Interviewer: The target is the phage head-tail adaptor from Clostridium perfringens.

Its sequence is: MKVDIGMLRDKCEVVREQITINELGFNEKEYITVCSPYCYREPIDSTAYFSANKSGTTLKYKYYIRRRELDESLFIRYKDKLYNIVHVTKDIRKPLMEILAEVRE

The starting minibinder is: SKIGKLIDLAVELGKKLGLSTSKVMDIFEDAVMETGLNIKKALRRARRAFYKKFPGADKRKARKVLRKMKALQ

Computed backbone of the complex, before any changes:
């Protein structure tokens, strides 16, 4: 199935991690929203993924969004869960980009 | 497509005005989806939201881009 712009009907946040020092002197992580794109997400076929030499047990999703500048240093927040961005696939000739993400527990 | 062109023009708008292109894209993407992909309604809604979020934006710097957006209606 080919994903197009009309299928981007869900919503997510792209966030960056910020470390601050709390009043007790400990590092504290905060997540700052960079943008809130409309998206389409689908679960990763585990059979195809295992060929990539990863054997994690974490649930993985592919997110499609309108192409924009972001990279693997950022995170996806979706329905109050954080996802590590494993890989970003984009092509300057295509309107959509793909983000492979895995849930962070 | 006209929706795709509108979003591309939103990126240009952000660049011309020295604003975050991702935030401008959010405004226009939201407007498109909230109006059911209706370009005329989307543009009206997006411009209202844009000037609310960026009230000091210099329209003269983006005059050509704004004209191109109007032409999509």

Designer: Every structure and outcome here is predicted, and none comes from a measurement.

Interviewer: What does leucine in place of Met25, on the binder's second helix, do in the first trial?

Designer: It is inferior by the score, so Met25 stays. Neither version settles into a reliable position on the target, which leaves no contacts to explain the difference.

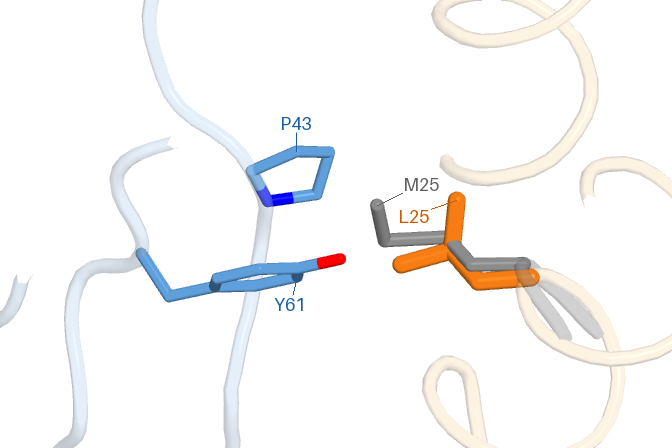
Leucine in place of Met25 near target Pro43 and Tyr61, with the old binder laid onto the new pose, the old side chain gray, the new one orange and target residues blue. Only one of the repeated predictions is pictured each time, with dashes for its possible hydrogen bonds; the text counts only contacts that most of the models share.

Interviewer: And asparagine in place of Ser22, on the same helix?

Designer: The modelled interaction gets far stronger, and this becomes the incumbent, the best design so far. The previously unsettled binder now docks, with Asn22 resting against target Cys35 and hydrogen bonding to target Arg68 through both backbone and side chain. The amide probably reaches further than serine's hydroxyl can.

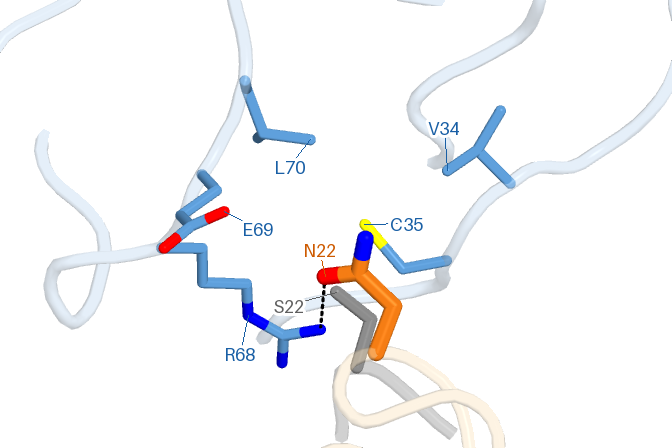
Asparagine in place of Ser22, beside target Cys35 and Arg68.

Interviewer: What about isoleucine in place of Asn22?

Designer: By the model, that is far less likely to bind. The defined pose disappears, along with the contacts to target Cys35 and Arg68. Isoleucine is similar in size, but its side chain cannot hydrogen bond, which suggests that filling the space is not enough.

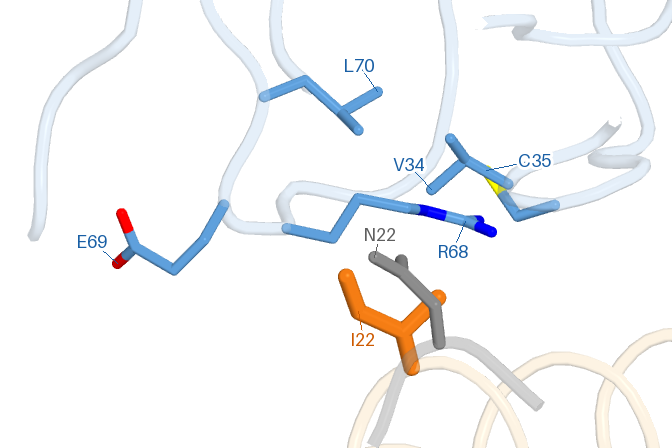
Isoleucine in place of Asn22, with target Cys35 and Arg68.

Interviewer: One turn along, how does glutamate in place of Asp26 fare?

Designer: It is far inferior by the score. Asp26 fits against target Cys35 and Ser36, hydrogen bonds to that serine's backbone and forms a salt bridge with target Arg68. Glutamate keeps the charge, yet the binder no longer docks reliably. The extra methylene may push the carboxylate past its partners.

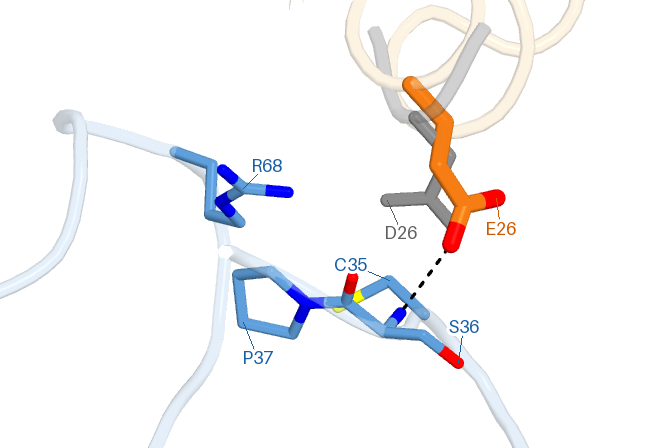
Glutamate in place of Asp26, near target Cys35, Ser36 and Arg68.

Interviewer: And tyrosine in place of Asp26?

Designer: The modelled interaction gets much weaker, and the binder's placement becomes uncertain. A neutral ring cannot replace the salt bridge to target Arg68, and it is probably too bulky for the spot.

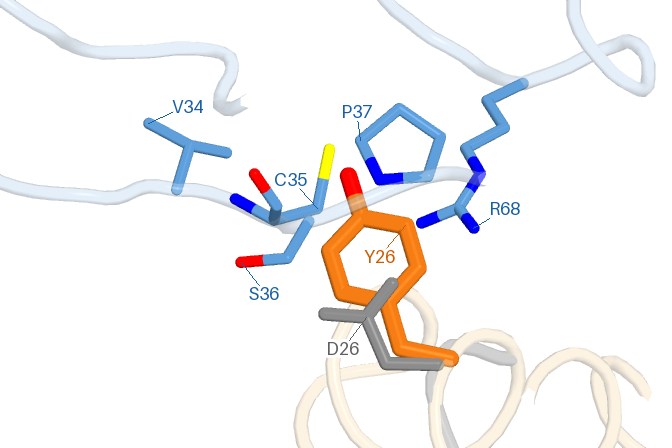
Tyrosine in place of Asp26, laid onto the earlier design's pose near target Cys35, Ser36 and Arg68.

Interviewer: What comes of glutamine in place of Met25?

Designer: This design is more likely to bind, by the model, and becomes the incumbent. Like methionine, glutamine lies against target Arg68, but its amide adds a hydrogen bond to the backbone of target Arg67, a plausible source of the gain. Meanwhile binder Glu29 gives up its packing and hydrogen bond with target Tyr38 and leans on target Arg66.

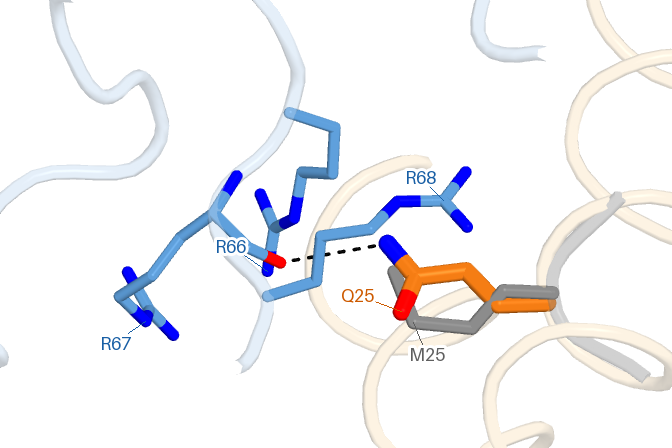
Glutamine in place of Met25, beside target Arg66, Arg67 and Arg68.

Interviewer: On the binder's first helix, what does aspartate in place of Gly4 do?

Designer: It strengthens the modelled interaction and joins Asn22 and Gln25 in the incumbent. Glycine offers only a backbone hydrogen bond to target Arg66. Aspartate keeps that, adds a salt bridge to the same arginine and contacts target Pro95. An acid seems well suited to this positively charged patch.

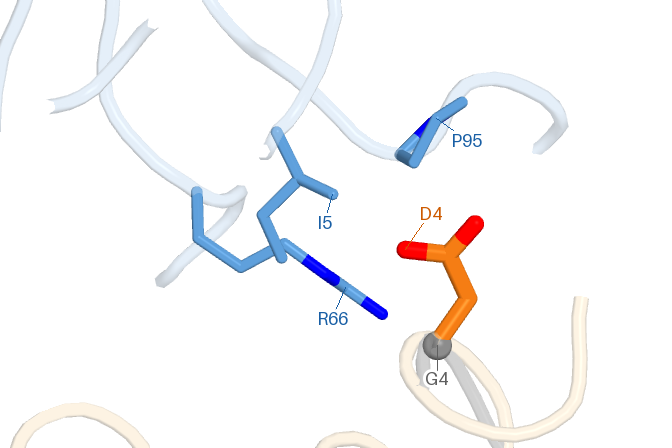
Aspartate in place of Gly4, with target Ile5, Arg66 and Pro95.

Interviewer: And glutamate in place of Ile7, on that helix too?

Designer: The score is about level, so Ile7 stays. Either side chain lies against target Arg66, and glutamate forms no salt bridge there. Its carbon stem may simply do isoleucine's job. Binder Glu29 also regains contact with target Tyr38, to no clear benefit.

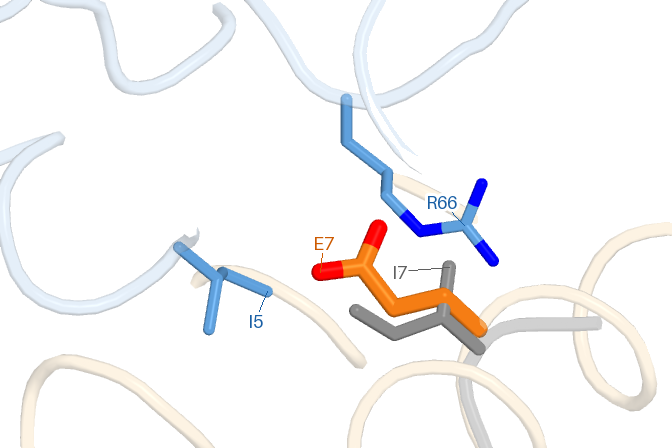
Glutamate in place of Ile7, near target Ile5 and Arg66.

Interviewer: Back on the second helix, how about aspartate in place of Asn22?

Designer: By the model, it is about as likely to bind, and Asn22 is kept. Contact with target Cys35 survives, while a salt bridge replaces the hydrogen bonds to target Arg68. A polar group of this shape can apparently hold the arginine either way.

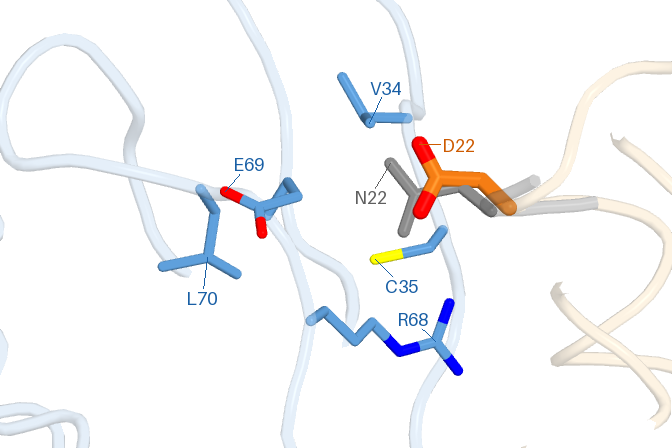
Aspartate in place of Asn22, beside target Cys35 and Arg68.

Interviewer: What happens with alanine in place of Asp26?

Designer: The modelled interaction gets weaker. A methyl group keeps none of aspartate's contacts with target Cys35, Ser36 and Arg68, and binder Asn22 loses its own hold on the target as well. Asp26 seems to help seat its neighbour.

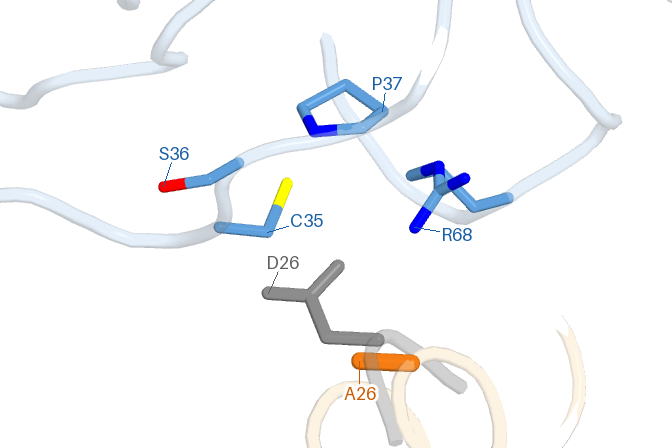
Alanine in place of Asp26, with target Cys35, Ser36 and Arg68.

Interviewer: And the trial of glutamate in place of Lys23?

Designer: The modelled interaction is essentially unchanged, so the mutation is not carried forward. Although the position is on the second helix, neither residue keeps up any contact with the target, which is probably why reversing the charge matters so little.

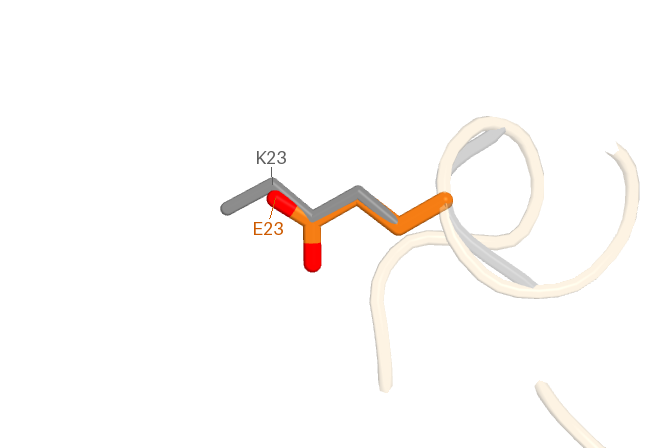
Glutamate in place of Lys23, with no target residue close enough to draw.

Interviewer: How does tryptophan in place of Gln25 do?

Designer: By the score, it is far inferior. The ring spreads over target Arg66, Arg67 and Arg68, and binder Met33 reaches target Leu8, but glutamine's hydrogen bond to the target backbone is gone. The binder also loses Ile7's contact with target Arg66, Asp8's salt bridge to target Arg67 and Asn22's backbone hydrogen bond to target Arg68. The bulk appears to disturb the surrounding network.

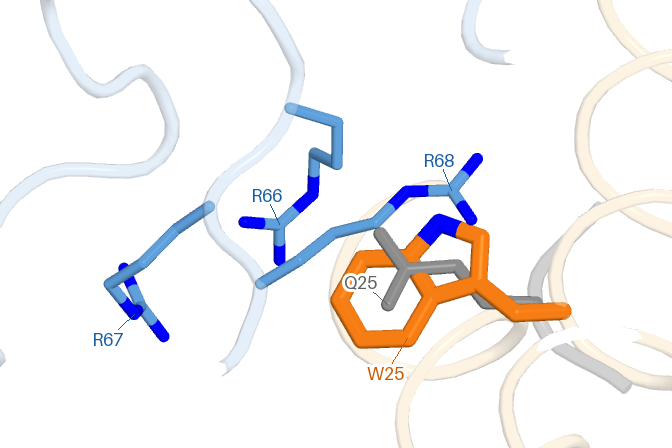
Tryptophan in place of Gln25, beside target Arg66, Arg67 and Arg68.

Interviewer: Further along that helix, what about methionine in place of Asp30?

Designer: The score hardly moves, and Asp30 stays. A salt bridge with target Lys11 gives way to glancing contact with that lysine and target Tyr38, so the bridge probably contributes little.

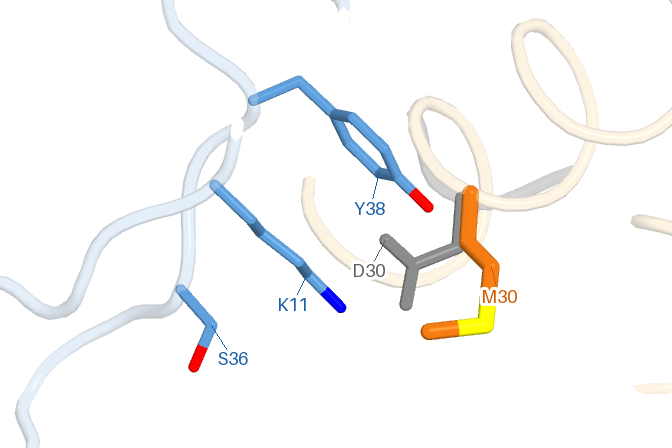
Methionine in place of Asp30, near target Lys11 and Tyr38.

Interviewer: And leucine in place of Asp26?

Designer: The model finds it much less likely to bind. Leucine only grazes target Ser36 and Pro37, without aspartate's hydrogen bond or salt bridge, and binder Asn22 lets go of target Cys35 and Arg68. Leucine branches as aspartate does, so shape alone seems insufficient.

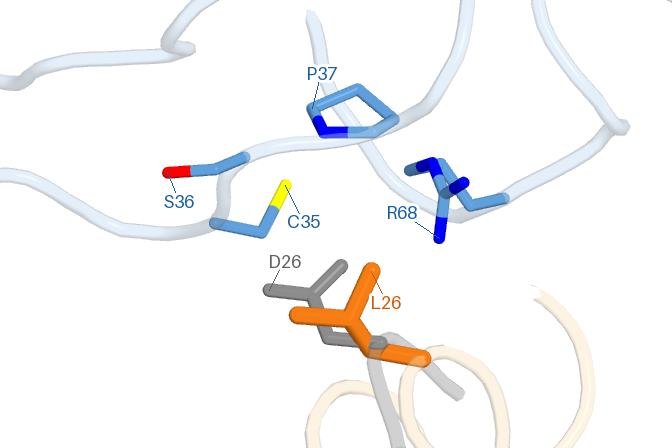
Leucine in place of Asp26, with target Ser36, Pro37 and Arg68.

Interviewer: What follows from isoleucine in place of Glu29, also on the second helix?

Designer: The modelled interaction weakens. Isoleucine still rests on target Arg66 but cannot keep glutamate's salt bridge to target Arg68. Binder Asp4 also loses its salt bridge, Asn22 its backbone hydrogen bond and Gln25 its bond to the target backbone, so the cost may be spread across the interface.

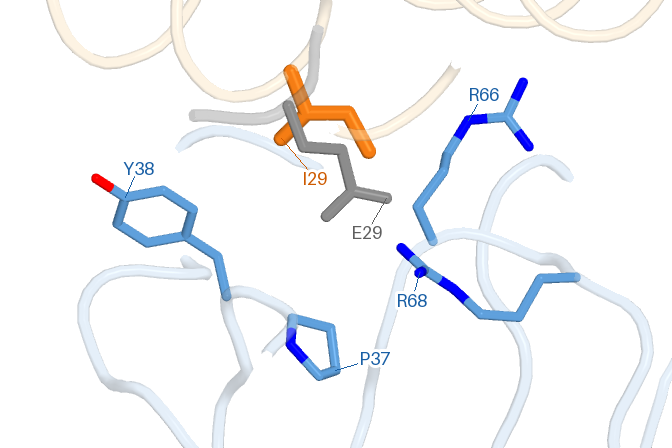
Isoleucine in place of Glu29, near target Tyr38, Arg66 and Arg68.

Interviewer: In a binder loop, how does phenylalanine in place of Leu37 fare?

Designer: It roughly ties with the incumbent by the score, so Leu37 remains. Leucine just brushes target Gly6, whereas the ring sits against both target Ile5 and Gly6. The contacts don't explain why the added packing brings no gain.

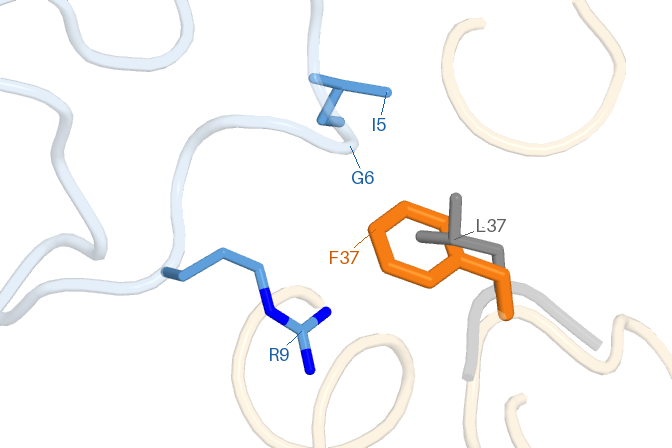
Phenylalanine in place of Leu37, beside target Ile5, Gly6 and Arg9.

Interviewer: And tyrosine in place of Glu29?

Designer: It is less likely to bind, by the model. Tyrosine contacts target Ile5, Tyr38 and Arg66, while binder Asn22 gains a hydrogen bond to the backbone of target Glu69 and binder Gln25 gains one to target Arg68. But that arginine loses Glu29's salt bridge and Asn22's backbone bond, just as with isoleucine, which suggests the charge is worth more than extra packing.

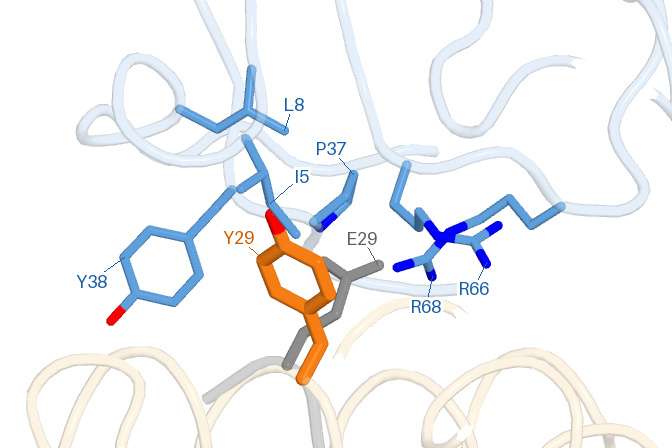
Tyrosine in place of Glu29, with target Ile5, Tyr38, Arg66 and Arg68.

Interviewer: Which design ranks highest overall?

Designer: The one carrying Asp4, Asn22 and Gln25. It is far superior to the start by the score, and its interface is predicted with confidence.

Its sequence is: SKIDKLIDLAVELGKKLGLSTNKVQDIFEDAVMETGLNIKKALRRARRAFYKKFPGADKRKARKVLRKMKALQ

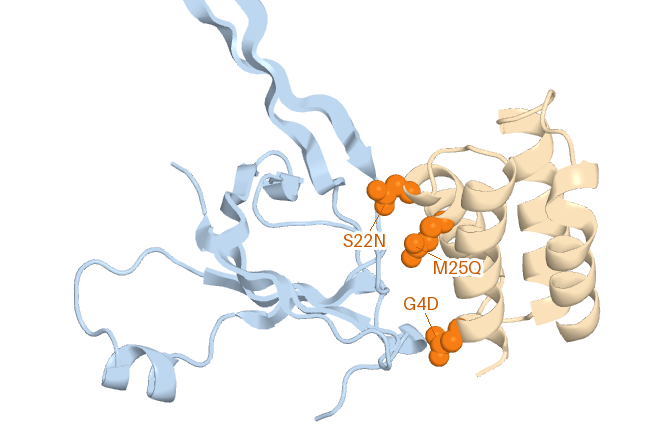
The whole final complex, with the target pale blue, the binder pale orange and side chains that differ from the start as orange spheres.

Interviewer: So what does this target want from a binder?

Designer: The predictions favor acidic and polar side chains fitted around target Arg66, Arg67 and Arg68. The binder's first helix supplies salt bridges from Asp4 and Asp8. On its second helix, the preference is for asparagine or aspartate at 22, glutamine at 25, glutamate at 29 and especially aspartate at 26, where even glutamate scores far lower. Binder Met33 adds packing against target Tyr38, though it and Asp8 are never varied. Binder positions 7, 23, 30 and 37 each tolerate the one mutation tried. What the predictions disfavor is a hydrophobic or aromatic replacement at 22, 25, 26 or 29, even one that touches more of the target.